The target is L-2-amino-thiazoline-4-carboxylic acid hydrolase from Methanomicrobium.

Target sequence: MQDFDEKKKAEIRWNIAADFANYMPVVFDEEFRKISAGRCDAKIKEAESKIFSEAAKREKKYALSLNMPVDTAYDVAKTHEFLSSAIFGSEMKLEITKERNDSARITVKSCPLLKTSLERGTDIRITAESCSVYSKTAVKSLNPKYVLVQQKSMCNMDGECELLVIKK

Starting minibinder sequence: MEKAFRKLLKSLLTLIIAHVEMLIEAVDPSEEDREELEEIAEEADELIDKPDITIEDIRRLQARLYLVVMEINIRLALEYRKSS

The two are predicted to dock like this:
Amino acid sequence: MQDFDEKKKAEIRWNIAADFANYMPVVFDEEFRKISAGRCDAKIKEAESKIFSEAAKREKKYALSLNMPVDTAYDVAKTHEFLSSAIFGSEMKLEITKERNDSARITVKSCPLLKTSLERGTDIRITAESCSVYSKTAVKSLNPKYVLVQQKSMCNMDGECELLVIKK
Amino acid sequence: MEKAFRKLLKSLLTLIIAHVEMLIEAVDPSEEDREELEEIAEEADELIDKPDITIEDIRRLQARLYLVVMEINIRLALEYRKSS
């Protein structure tokens, strides 16, 4: 009984906190565009891009403090998967496959960022751009020997996201 | 045009303050995280009446707030996994 209550409480707190991470960018973009009526789109886009870039760079700090591996493409992908799930919640599900020539494939079939954007009716292209900035910056920050290449995106009407972590 | 733009920036600062308050109430963060959230809200409140608010002012506070949320989320995710 007590262990169940503590687990449930931690899960509820984590879910609430993850919801903030998923919906903050969408709410700020929605509010900014609503008030500006489209007059400041370039400034909004630049500001949002900088926010996600700065957030993504913090993954290196967490990887170091948690002693997480970043030596190979697979390591970088797995570390990014863990941090993404922690930040965006249990619905952020990344499947990592080790591939040849020190590369890794990330498959995403459930994305709470996209779900939030769809539920609020915001511009999915903005979500796609923010995700691209975040994920590419995170991989580069974790280990600059690697880059992230996006091959498929649910935000671009594919059935799943497919990304590669490969050597520069 | 400038009045509408400045009004927008003040609205975004108000939104930052509201998010801090909602996060503190809903999540009940640690004392350290609460203090950082309160600092962000205080800075937003100080900026809201300034005549020369910029996009950069908003971006810095939004970025700082997002980083605190990331720290809270990682901490909570680790707590959850530990109790599993």

All structures and binding effects described here are computed, and however plausible, none has been measured.

## Positions 5 and 65

With aspartate in place of Phe5 in the binder's first helix and isoleucine in place of Leu65 in its third, predicted binding is essentially unchanged. Asp5 gives up the phenyl ring's contact with target Cys40, while Ile65 meets target Met24 as leucine does. The ring seems dispensable, and the starting design remains the template for further edits.

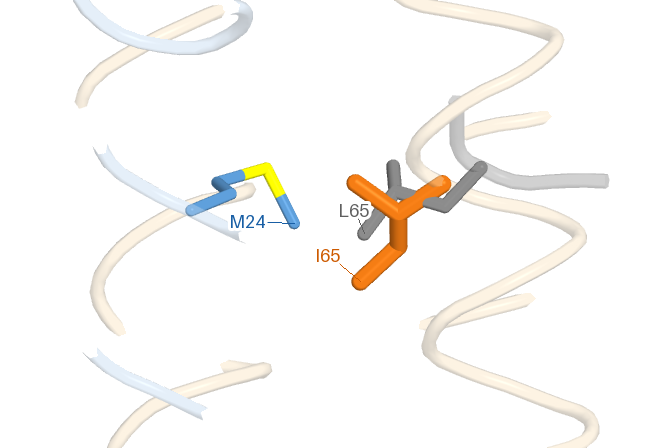
Isoleucine in place of Leu65 beside target Met24, with the old side chain gray, the new one orange and target residues blue. In every panel, a dashed line is a polar contact in that particular model; a bond that most other predictions lack is treated as absent in the text.

## Positions 23 and 83

Valine in place of Leu23 and glutamine in place of Ser83 leave the modelled interaction about level, so neither is kept. The shorter valine still reaches target Phe20 from the first helix. At the binder's far end, Gln83 adds target Glu6 to serine's contact with Lys7, to no evident benefit.

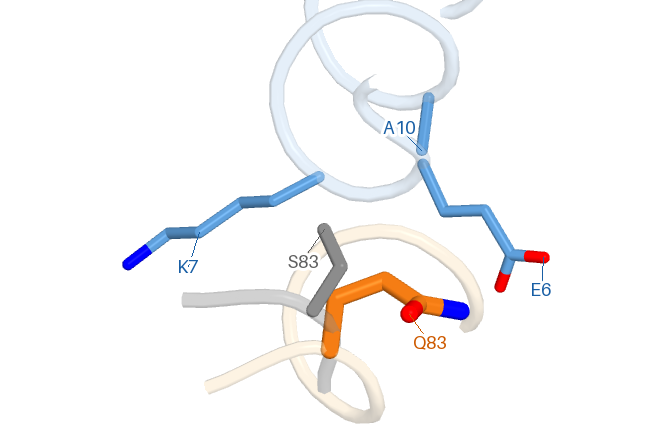
Glutamine in place of Ser83, with target Glu6, Lys7 and Ala10.

## Positions 73 and 78

Glutamine in place of Asn73 and lysine in place of Leu78, both in the third helix, make a far poorer predicted binder. No reliable pose emerges. In the template, Asn73 lies against target Ala17 and Ile87 and hydrogen-bonds to the Ile87 backbone, while Leu78 grazes target Leu66 and Phe82. A longer amide may not fit, or a charge may suit those nonpolar neighbors badly.

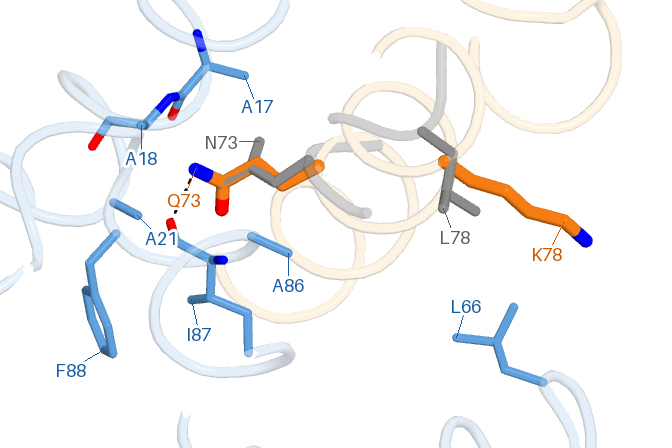
Glutamine in place of Asn73 and lysine in place of Leu78, with target Ala17, Leu66 and Ile87.

## Positions 73, 80 and 81

This variant puts lysine in place of Asn73, tryptophan in place of Tyr80 and asparagine in place of Arg81, and is far inferior by the score. Its placement is too uncertain to read contacts from. The template's Tyr80 rests on target Lys7, Glu11 and Trp14, and its Arg81 on Phe82. Crowding a long, charged lysine against target Ala17 and Ile87 is a plausible cause, though the other edits may contribute.

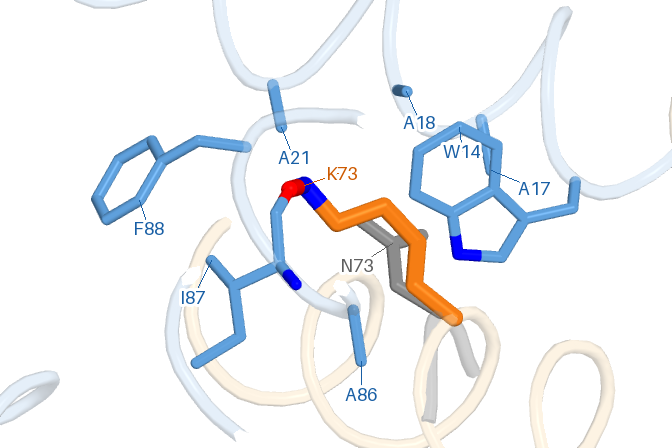
Lysine in place of Asn73, with target Ala17, Ala18 and Ile87.

## Positions 62 and 73

The modelled interaction gets weaker with tyrosine in place of Gln62 and leucine in place of Asn73. In the third helix, Tyr62 keeps target Phe28 and Ile51 and adds Met24. Leu73 adds target Ala18, but its side chain cannot hydrogen-bond to Ile87. Binder Tyr66 also loses its hold on target Ala21, suggesting that the new side chains disturb the helix's seating.

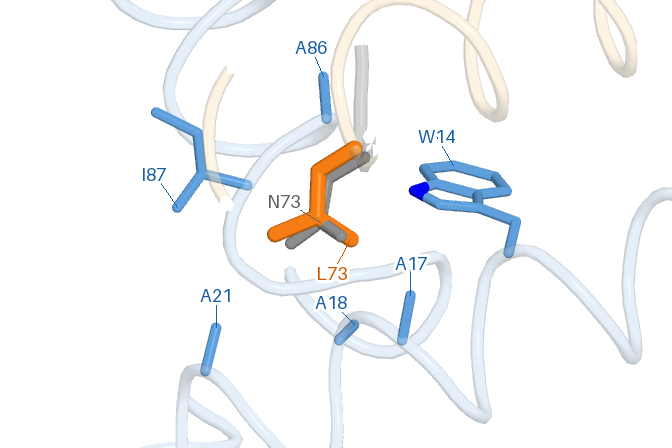
Leucine in place of Asn73, with target Ala17, Ala18 and Ile87.

## Positions 12 and 80

Methionine in place of Leu12 and asparagine in place of Tyr80 give a comparable predicted binder, and the template stands. In the first helix, flexible Met12 extends leucine's contact with target Phe32 to Phe28 and Glu31. Asn80 retains target Glu11 and Trp14 but loses Lys7. Either both edits are mild or their effects cancel.

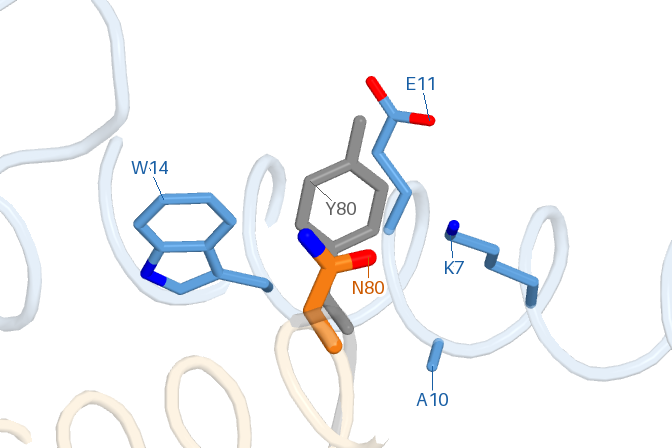
Asparagine in place of Tyr80, with target Lys7, Glu11 and Trp14.

## Positions 66 and 73

With leucine in place of Tyr66 and tyrosine in place of Asn73, the modelled interaction gets much weaker. The binder has no dependable position on the target. The template's Tyr66, in the third helix, hydrogen-bonds to the backbone of target Ala21 and lies against Met24, Pro25 and Ala55. The variant removes that ring and introduces one where space is probably short, and either could do the damage.

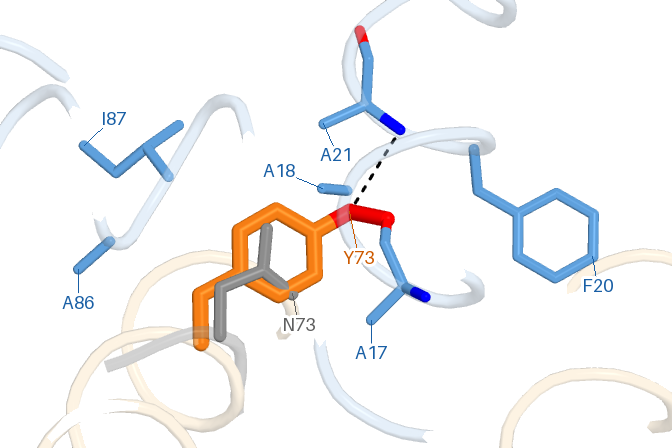
Tyrosine in place of Asn73, with target Ala17, Ala21 and Ile87.

## Positions 27, 73 and 76

Tyrosine in place of Val27, methionine in place of Asn73 and tyrosine in place of Leu76 together prove far inferior by the score. Again the model settles on no trustworthy arrangement. In the template, Val27 closes the first helix against target Ile16 and Ala17, and Leu76 touches Arg13 and Trp14 from the third. All three edits add bulk along one target helix, which may prevent a close approach.

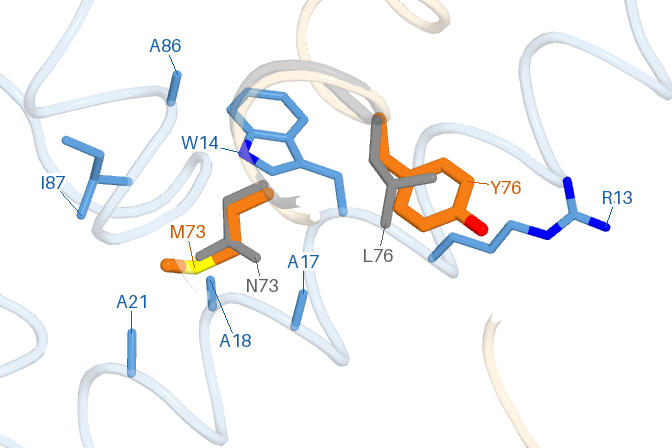
Methionine in place of Asn73 and tyrosine in place of Leu76, with target Arg13, Trp14, Ala17 and Ile87.

## Positions 9, 73 and 84

A poorer predicted binder results from phenylalanine in place of Leu9, valine in place of Asn73 and glutamate in place of Ser84. Phe9 gives the first helix a new contact with target Ile35, and the terminal residue still only brushes Lys7. Like leucine, Val73 adds target Ala18 and forfeits the Ile87 hydrogen bond, while binder Tyr66 loses its bond to Ala21. Even a compact branched side chain may be awkward here.

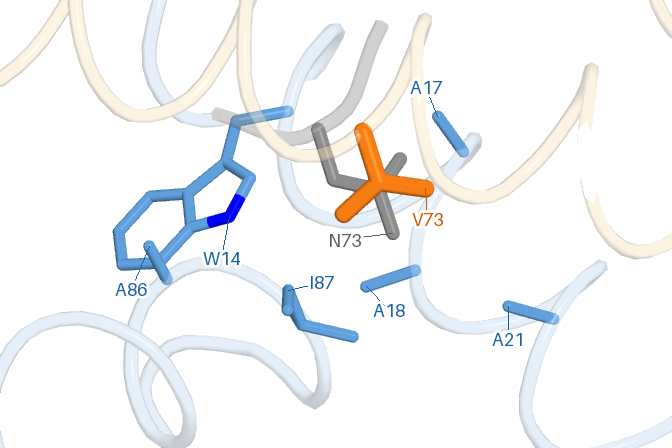
Valine in place of Asn73, with target Ala17, Ala18 and Ile87.

## Positions 28 and 71

Glutamate in place of Asp28 and tryptophan in place of Glu71 make little difference to the score and are not adopted. Glu28, in the loop after the first helix, preserves a backbone hydrogen bond to target Arg13 and gains a salt bridge with Lys9. In the third helix, Trp71 still meets target Tyr62 but sacrifices salt bridges with Arg58 and Lys61. Those bridges appear replaceable, perhaps offset by the new one.

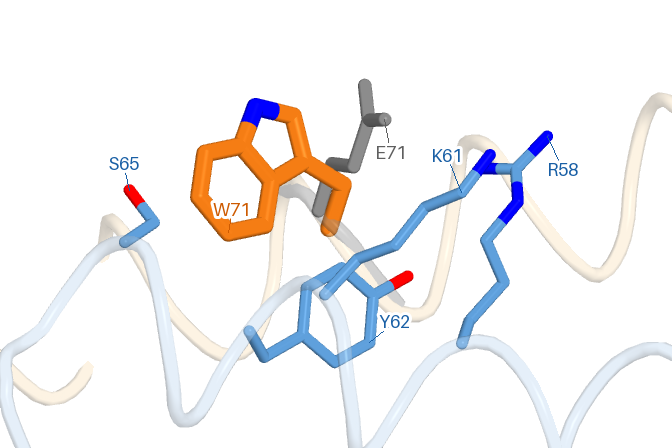
Tryptophan in place of Glu71, with target Arg58, Lys61 and Tyr62.

## Positions 66 and 77

With tryptophan in place of Tyr66 and tyrosine in place of Ala77, the modelled interaction gets stronger, and this variant becomes the template. Trp66 lacks tyrosine's hydrogen bond here, but keeps target Ala21, Met24 and Pro25 and reaches Ile51, Phe52 and Phe88. Further along the helix, Tyr77 adds target Phe82 to alanine's contacts with Trp14 and Ala86. Both rings likely cover more hydrophobic surface, though their shares cannot be separated.

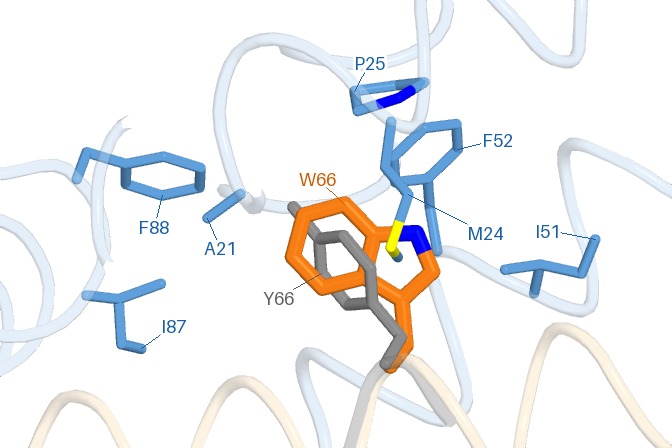
Tryptophan in place of Tyr66, with target Met24, Pro25, Ile51, Phe52 and Phe88.

## Positions 19, 74 and 79

Isoleucine in place of His19, valine in place of Ile74 and tryptophan in place of Glu79 yield a better predicted binder, and all are carried forward. In the first helix, Ile19 keeps target Phe20 and Met24 and trades Tyr23 for Phe28. In the third, Val74 retains target Tyr62 but loses Ile87, and Trp79 gives up a salt bridge with Arg13, scarcely reaching Ala10. Replacing polar histidine on a hydrophobic patch is an appealing explanation, but is not tested alone.

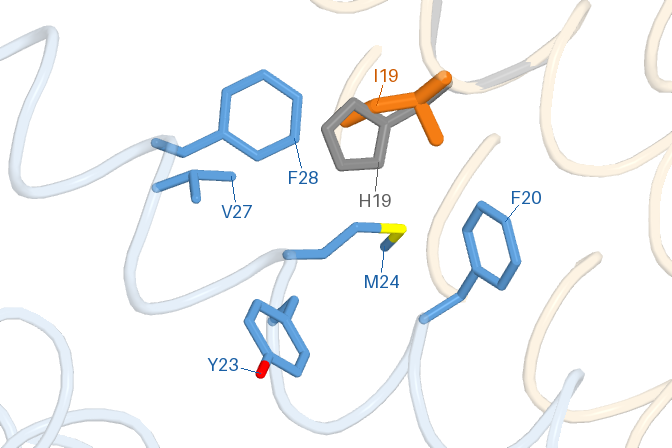
Isoleucine in place of His19, with target Phe20, Tyr23, Met24 and Phe28.

## Positions 12 and 76

The modelled interaction holds steady with histidine in place of Leu12 and glycine in place of Leu76, so the template is unchanged. His12 adds target Phe28 to leucine's Glu31 and Phe32. Gly76, having no side chain, loses target Arg13 and hardly meets Trp14. Neither leucine looks essential.

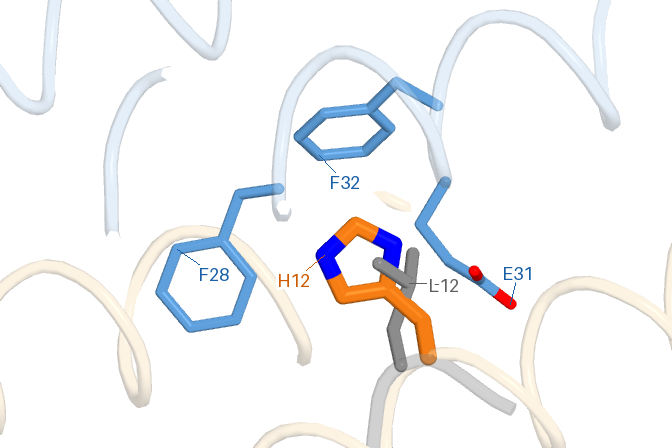
Histidine in place of Leu12, with target Phe28, Glu31 and Phe32.

## Positions 15, 59 and 65

A variant with valine in place of Leu15, methionine in place of Arg59 and valine in place of Leu65 is inferior by the score. Val15, in the first helix, loses target Val27 and nearly loses Phe28, while Val65 keeps Met24 but drops Phe28. Early in the third helix, Met59 gains target Phe32, Ile44 and Glu48 at the cost of arginine's salt bridge with Glu54. Thinner packing around Phe28, the missing charge or both may be responsible.

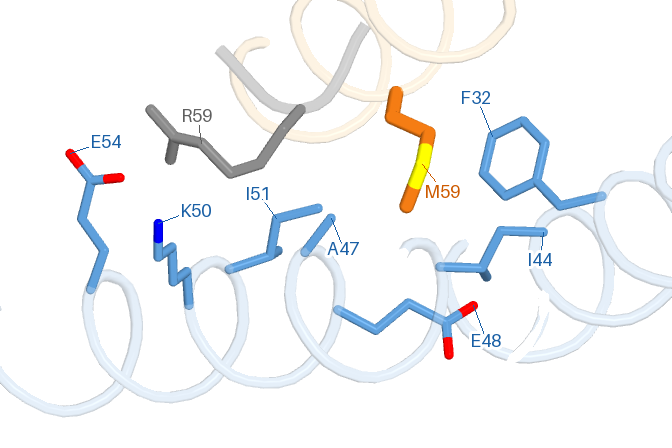
Methionine in place of Arg59, with target Phe32, Ile44, Ile51 and Glu54.

## Positions 49 and 73

Lysine in place of Asp49 and alanine in place of Asn73 are superior by the score, and both are kept. Position 49, in the second helix, has no stable target contact before or after. Ala73 still touches target Ala17 and Ile87, although the hydrogen bond is gone. A methyl group probably fits this tight spot best, consistent with the weaker predictions for every larger replacement tried. An indirect effect of Lys49 cannot be excluded.

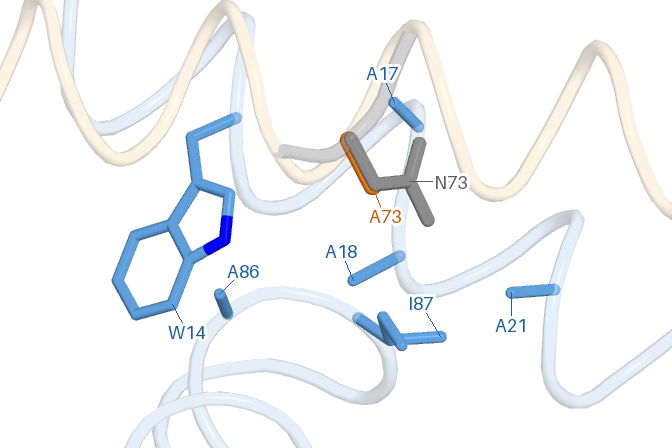
Alanine in place of Asn73, with target Ala17, Ala18 and Ile87.

## What the predictions favor

The last variant is the best overall and a far better predicted binder than the start. It carries Ile19, Lys49, Trp66, Ala73, Val74, Tyr77 and Trp79, and its interface is modelled with confidence.

Final sequence: MEKAFRKLLKSLLTLIIAIVEMLIEAVDPSEEDREELEEIAEEADELIKKPDITIEDIRRLQARLWLVVMEIAVRLYLWYRKSS

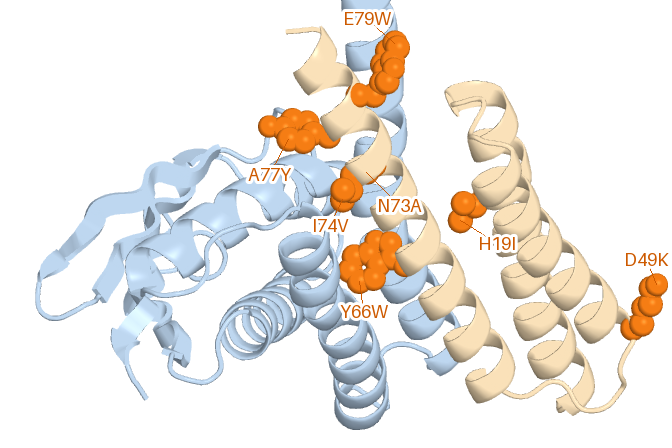
The whole final complex, with the target pale blue, the binder pale orange and side chains that differ from the start as orange spheres.

The predictions favor a largely hydrophobic interface carried by the binder's first and third helices, although every edit was tested alongside others. Position 66 suits a large aromatic against target Met24, Pro25, Phe52 and Phe88, and in the final model Trp66 also hydrogen-bonds to the Ala21 backbone. Position 77 suits an aromatic beside target Trp14 and Phe82, and position 19 an aliphatic side chain against Phe20 and Met24. Between the two aromatics, position 73 is best kept very small, facing target Ala17 and Ile87.

Binder positions 5, 12, 71 and 80 appear more forgiving. The predictions disfavor long, branched or aromatic replacements at 73, and shortening both Leu15 and Leu65 while removing the charge of Arg59.